Engineer: A leucine sits in a loop near the C-terminus of our target, the ribosome maturation factor RimM from a Saprospirales bacterium. How does the starting minibinder, 76 residues long, meet it?

The target sequence is: MLKDFVEIGKLGKPFGISGKLKFSCEDEILQVLKKNKVFFLKRGAHYIPYFVQYIEETHDTLIKIEGFDNPQDAKSCSGNTLYLPIKDLPEIKEKPGLYFSVLKGFSMHDQDNQLIGKIIDVVSMPQQELASVALSDGNEILIPLHESLIVSIDPDQMIVQLEIAEGLIDI

The starting design is: GPPQKVEYWVARVERDSDGNLKRVKLKILVKLDPDKDEFVIVDVDYDVETGEITRIDSGGVEVDRDLIERVVRIFR

A model of the two together, with the target as the first chain:
Amino acid sequence: MLKDFVEIGKLGKPFGISGKLKFSCEDEILQVLKKNKVFFLKRGAHYIPYFVQYIEETHDTLIKIEGFDNPQDAKSCSGNTLYLPIKDLPEIKEKPGLYFSVLKGFSMHDQDNQLIGKIIDVVSMPQQELASVALSDGNEILIPLHESLIVSIDPDQMIVQLEIAEGLIDI
Amino acid sequence: GPPQKVEYWVARVERDSDGNLKRVKLKILVKLDPDKDEFVIVDVDYDVETGEITRIDSGGVEVDRDLIERVVRIFR
């Protein structure tokens, strides 16, 4: 019923000798991390908190985790996916780009509120996030997810409504 | 040919009964003039088994064939 945590980024490679890691995320996420100084890693069914000592924004964005004091500590978490509680993030209606992966399982409707299909996956390509939408005939259609195309998102009904140029959706 | 500004594209993927990729239908929204709201939709039908474009309705717009191959790789 409630997805309490949202994937927000990924830890990169260790940097230097003091336990820092490379890190990238959306600017809004970076501000949340700076303010709250905590993120989560998933271990099985559990979300384990890790505390931010500081973040450096020079040529690279680097994160220093409390208790990580050498490269081996950093390497132990390299490549892991970061999560934040949904309650600590901007609301989905305000910043839908932060939530594209959460849209899996939503029904997609066009601007006239006609059902296109169900989102079965969210796929990243260079310059374009895509919803893979299952059609009633068993085929898939890839439809772009971009904030400029989103008319509305209703998390309670699990519906996302997009404005798509006429003629692009031949169902 | 002259470069065209692709706004976005939609791809329909068709599979056979075994789940193998059979066909990709790509619709590309292209802006013809940066100063006007003039658009064309380019239709491309691609047969995955033969590796051939079986239909293209471009309205005179050149299509980047690398896009078709990237879409196919996503779903293979």

Analyst: That is target L168, and binder Y8, K27 and I41 gather around it. Nearby, the binder's first strand pairs with a target strand, with backbone hydrogen bonds from binder A11 and V13 to target L142 and E140. All structures and binding outcomes here are computed, and none has been measured.

Engineer: In the first round, how does binder substitution K27->N compare with the start in predicted affinity?

Analyst: It far outperforms it and becomes the working design. On the second strand, K27 lies against target L168 and D170, forming a salt bridge with the latter. Asparagine gives up D170, stays against L168 and hydrogen-bonds to its backbone. The short amide probably suits this loop better than a long, flexible lysine. Elsewhere, binder Y8, V10 and V13 gain packing, while R12 loses its salt bridge to target D137 and F75 its contact with target L142.

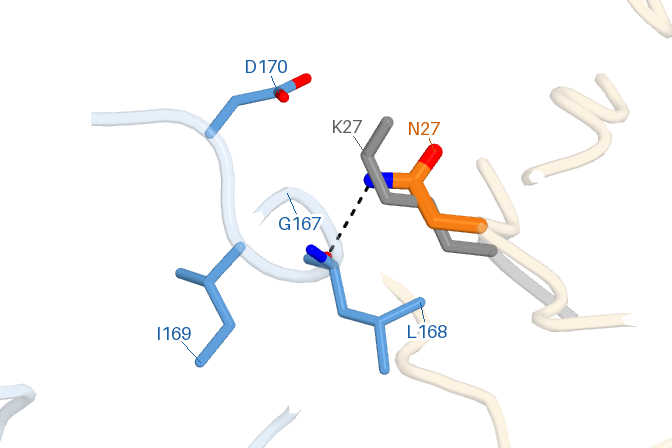
K27->N beside target G167, L168, I169 and D170, with the old side chain gray, the new one orange and target residues blue. Here and below, any dashes link polar atoms that lie close in one sampled model; a bond that most other predictions lack is treated as absent in the text.

Engineer: Would S17->E be expected to loosen the grip on the target?

Analyst: No, the predicted grip stays about the same, so serine remains. Neither residue makes lasting contact with the target from this binder loop.

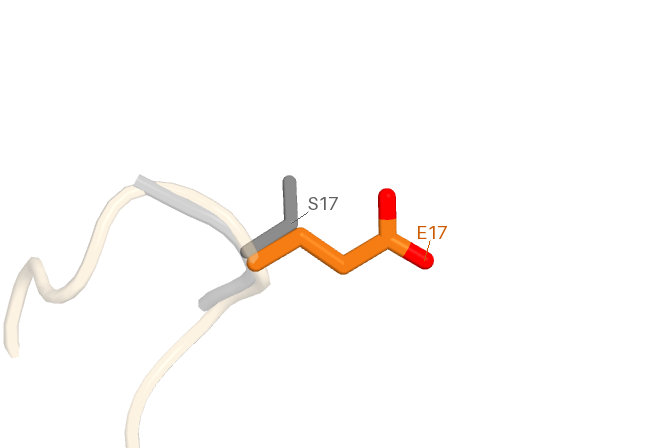
S17->E, with no target residue close enough to draw.

Engineer: Is R15->N favourable or unfavourable for modelled binding?

Analyst: Strongly unfavourable. On the first strand, R15 forms a salt bridge with target E140, whereas asparagine offers it a neutral hydrogen bond. Binder F75 regains target L142, but the lost charge pairing seems to matter more.

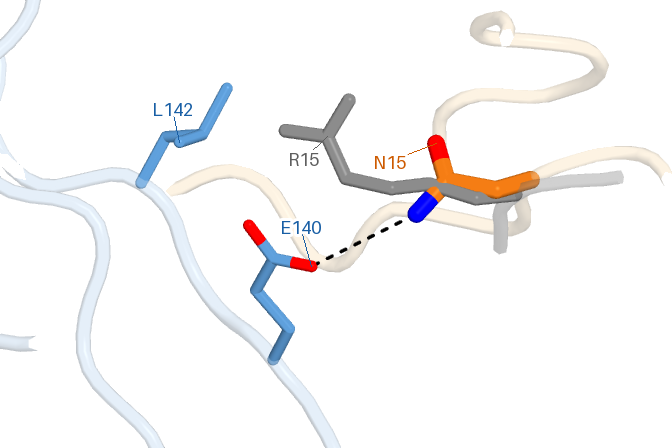
R15->N with target E140 and L142.

Engineer: How does R12->L stack up against the working design?

Analyst: Far behind in predicted binding. Both side chains rest on target N139 and I141 from the first strand. Leucine adds target I171, and binder L29 and F75 gain contacts, but arginine's hydrogen bond to the backbone of target D170 disappears. Extra nonpolar contact apparently cannot replace that link.

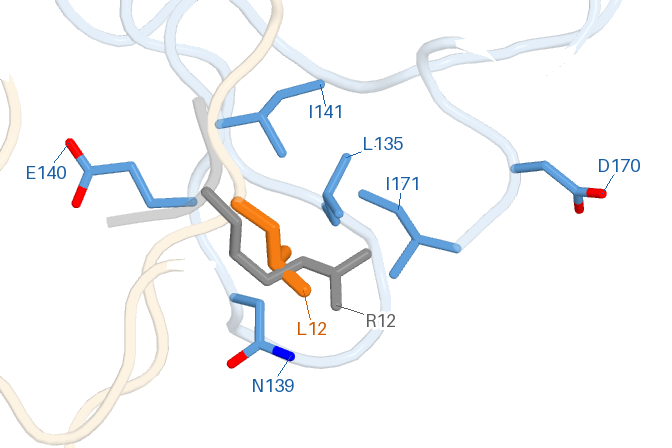
R12->L with target L135, N139, E140, I141, D170 and I171.

Engineer: How does Y8->Q compare in computed affinity?

Analyst: It outperforms the working design and is carried forward alongside N27. At this point, Y8 on the first strand touches target I143, P144, H146, L149 and L168 and hydrogen-bonds to the P144 backbone. Glutamine retains the L168 contact and bonds to the backbones of target E163 and A165. Its amide can both donate and accept hydrogen bonds, and these plausibly outweigh the ring's broader packing.

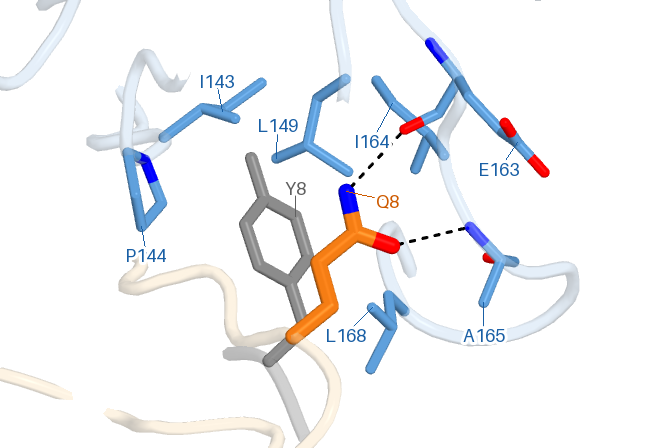
Y8->Q with target residues including P144, L149, E163, A165 and L168.

Engineer: If D66->R were made, would the binder lose grip?

Analyst: Yes, its predicted grip loosens greatly. Neither residue has a stable target contact from this position in the binder's helix. Binder V13 loses target L142 while binder L29 and I74 gain contacts, but these shifts do not clearly explain so large a drop.

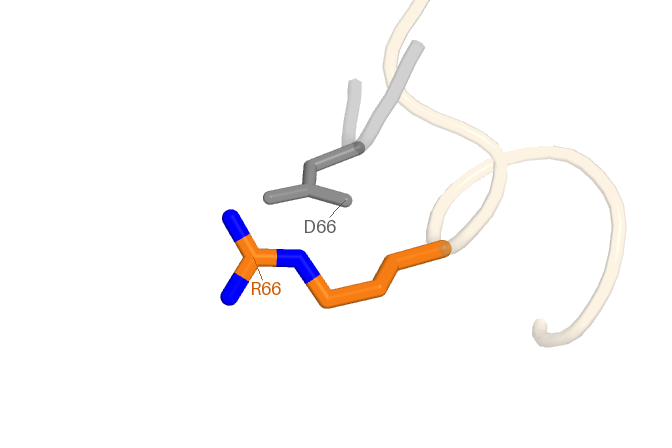
D66->R, with the old binder laid onto the new pose and no target residue near enough to draw.

Engineer: Do the predictions make V13->Y favourable or unfavourable?

Analyst: Highly unfavourable. Binder V13 nestles against target E140 and L142 and pairs backbone to backbone with E140. Tyrosine only grazes them, and the hydrogen bond is gone. Its bulky ring may keep the strands from settling together.

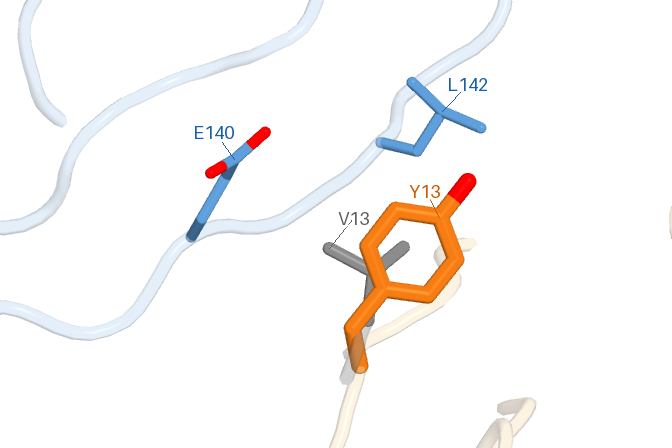
V13->Y with target E140 and L142.

Engineer: Where does V13->Q stand against the working design?

Analyst: Behind it in predicted binding. Glutamine still touches target L142 but loses the packing and backbone bond with E140, and binder R15 loses its salt bridge too. Both replacements suggest that compact, beta-branched valine, a natural strand former, helps hold the pairing in place.

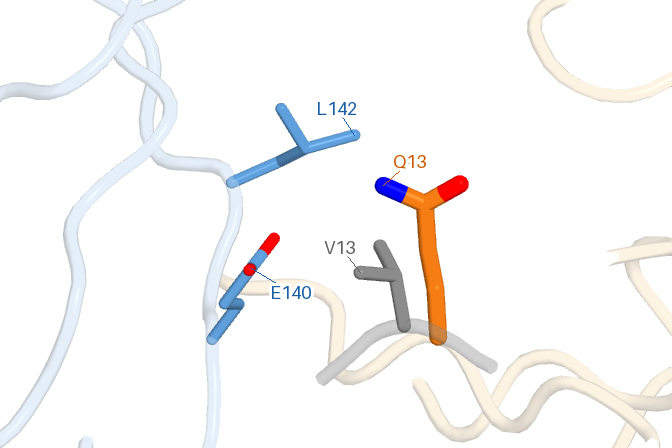
V13->Q with target E140 and L142.

Engineer: How does V30->I compare in expected affinity?

Analyst: It does better, so I30 joins Q8 and N27 in the working design. Neither valine nor isoleucine steadily contacts the target from this second-strand position, although binder R15 gains packing against target E140. The larger side chain might adjust the binder's own packing, but the contacts do not establish a cause.

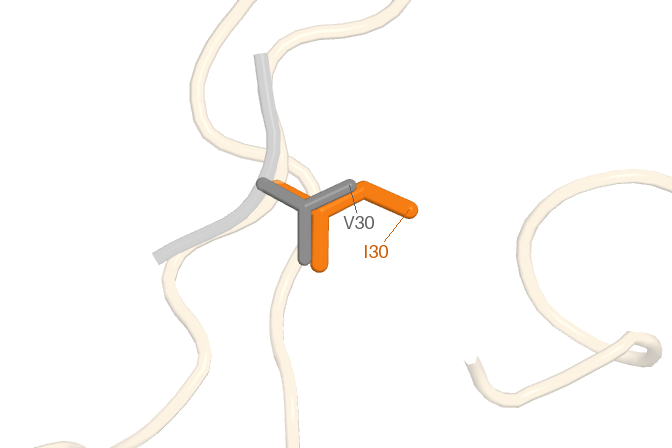
V30->I, with no target residue within drawing range.

Engineer: Would D16->N cost the binder any grip?

Analyst: No, the modelled grip is essentially unchanged, and aspartate stays. This binder loop position has no regular partner on the target, charged or not.

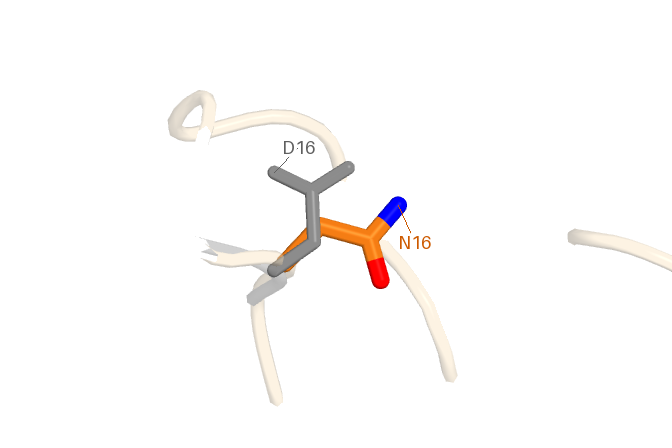
D16->N, with no target residue close enough to show.

Engineer: Is V24->L favourable or unfavourable?

Analyst: Neither; it is predicted to be neutral and is not kept. Neither side chain engages the target consistently from the second strand. Binder F75 picks up target L130, while binder W9 and R15 lose packing against target L142 and E140, respectively.

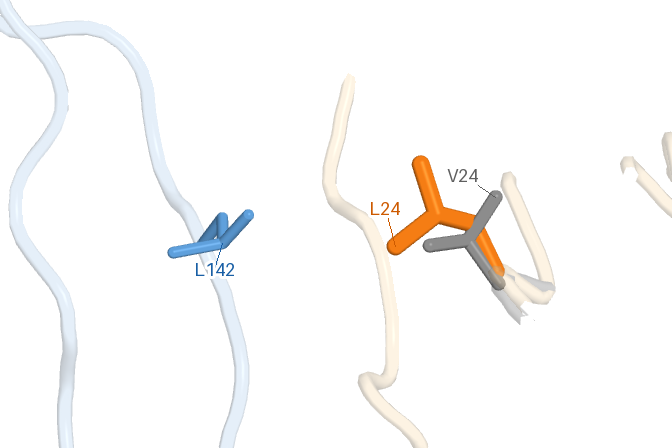
V24->L with target L142.

Engineer: How does I56->L stack up in this round?

Analyst: Far behind the working design in computed binding. This fourth-strand position has no lasting target contact either way, and binder R15 loses its packing against target E140. Leucine's different branching could disturb the binder's fold, but the contacts leave the size of the loss unexplained.

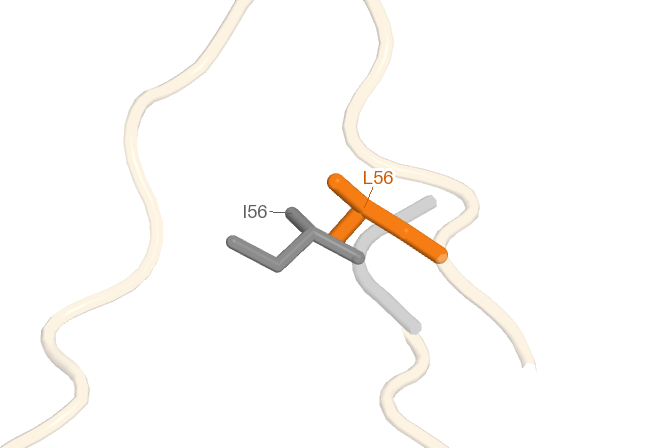
I56->L, with no target residue near enough to draw.

Engineer: How does Q8->M compare in predicted affinity?

Analyst: It falls short of the working design. Methionine keeps glutamine's current contacts with target L149 and L168 and adds P144, but loses the hydrogen bonds to the E163 and A165 backbones. Binder L29 and F75 also lose contacts. Similar reach without the amide appears insufficient.

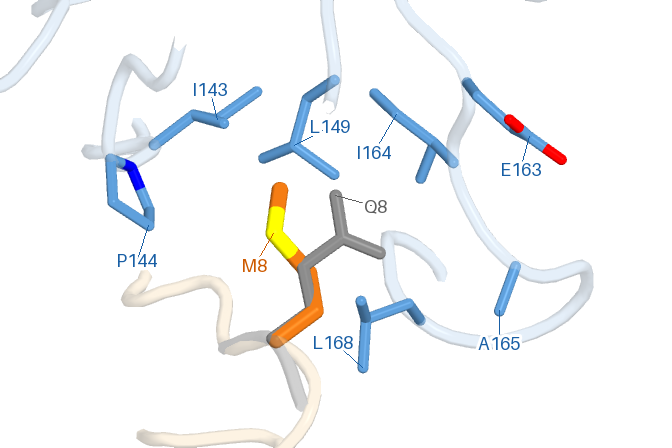
Q8->M with target residues including P144, L149, E163, A165 and L168.

Engineer: Would the grip weaken with R76->Q?

Analyst: No, it is expected to stay about level, and arginine remains. The binder's terminal residue makes no persistent target contact in either form. Binder W9 loses target L142 at no evident cost.

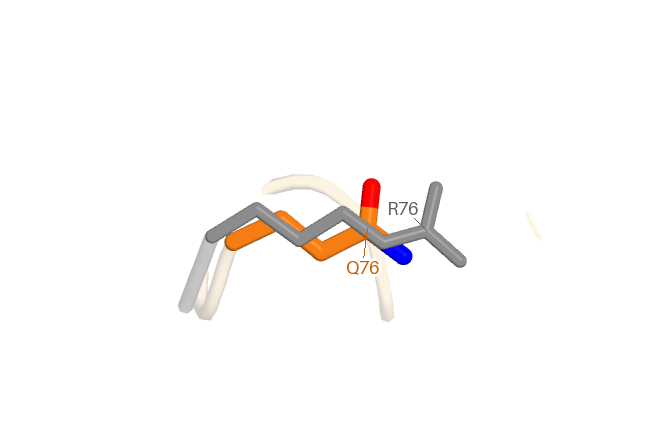
R76->Q, with no target residue within drawing range.

Engineer: Is I74->V favourable or unfavourable for modelled binding?

Analyst: It looks neutral, so isoleucine stays. Both residues merely brush target M125, Q128 and L130 from the binder's helix, so there is probably little to lose by shortening the side chain. Binder W9 and R15 shed some packing without a clear penalty.

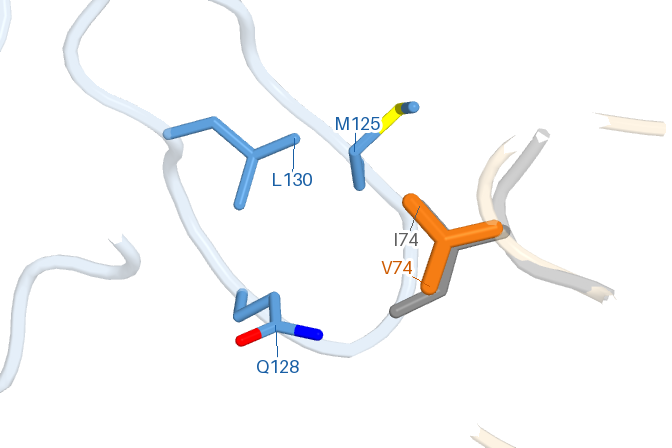
I74->V with target M125, Q128 and L130.

Engineer: Where does Q8->V stand against the working design?

Analyst: Far behind in predicted binding. No reliable bound arrangement emerges, so there are no new contacts to interpret. Valine is shorter than glutamine and lacks the amide to bond with target E163 and A165, which may contribute.

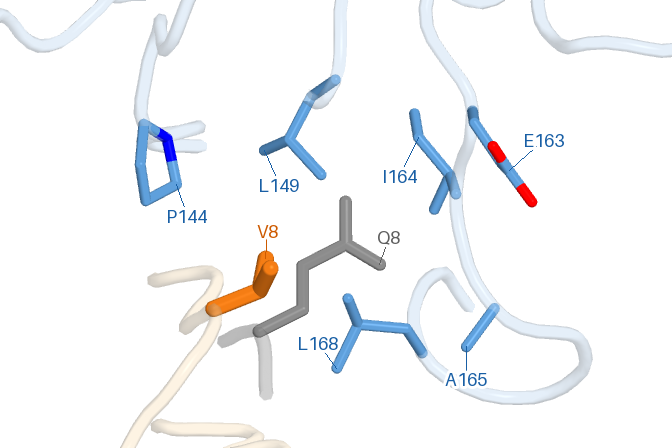
Q8->V with target residues including P144, L149, E163, A165 and L168.

Engineer: How does A11->Q compare in computed affinity?

Analyst: It falls far short. Binder A11 pairs its backbone with target L142, whereas the glutamine variant cannot be placed on the target with confidence. A longer side chain may not fit where the strands meet, though that is an inference.

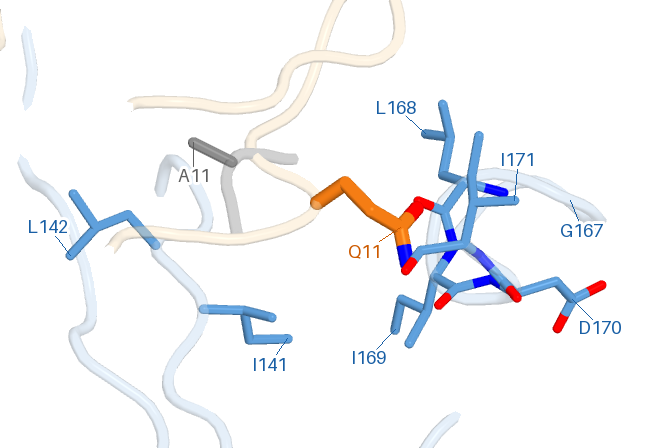
A11->Q laid onto the earlier design's pose, with target residues including I141, L142, L168 and I169.

Engineer: Which design is best overall?

Analyst: The one combining K27->N, Y8->Q and V30->I. It is predicted to bind far better than the start, and its modelled interface is confident.

Its sequence is: GPPQKVEQWVARVERDSDGNLKRVKLNILIKLDPDKDEFVIVDVDYDVETGEITRIDSGGVEVDRDLIERVVRIFR

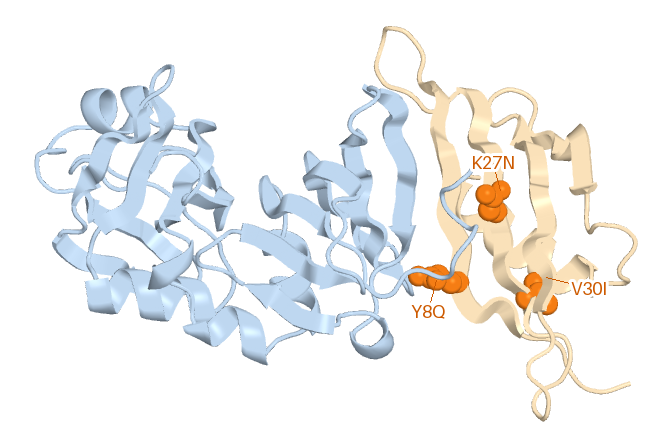
The whole final complex, with the target pale blue, the binder pale orange and side chains that differ from the start as orange spheres.

Engineer: What does this target want from a binder?

Analyst: The predictions favor a strand paired with target E140 to L142, with small alanine at binder position 11 and compact valine at 13. They favor arginine at binder position 15 for the charge of target E140, and at 12 for the backbone of the target's tail. Around target L168, they prefer amides that bond to the loop backbone, supplied by binder Q8 and N27. Binder W9, V10, L29, I41 and F75 provide nonpolar packing, though no substitution tests them.

The predictions argue against enlarging binder positions 11 or 13, removing the charge at 15, or trading the hydrogen bonds at 8 and 12 for nonpolar side chains. Positions without direct contact also need care: the tested substitutions in the binder's loops look neutral, but modelled binding favors isoleucine at 30 and keeping I56 and D66.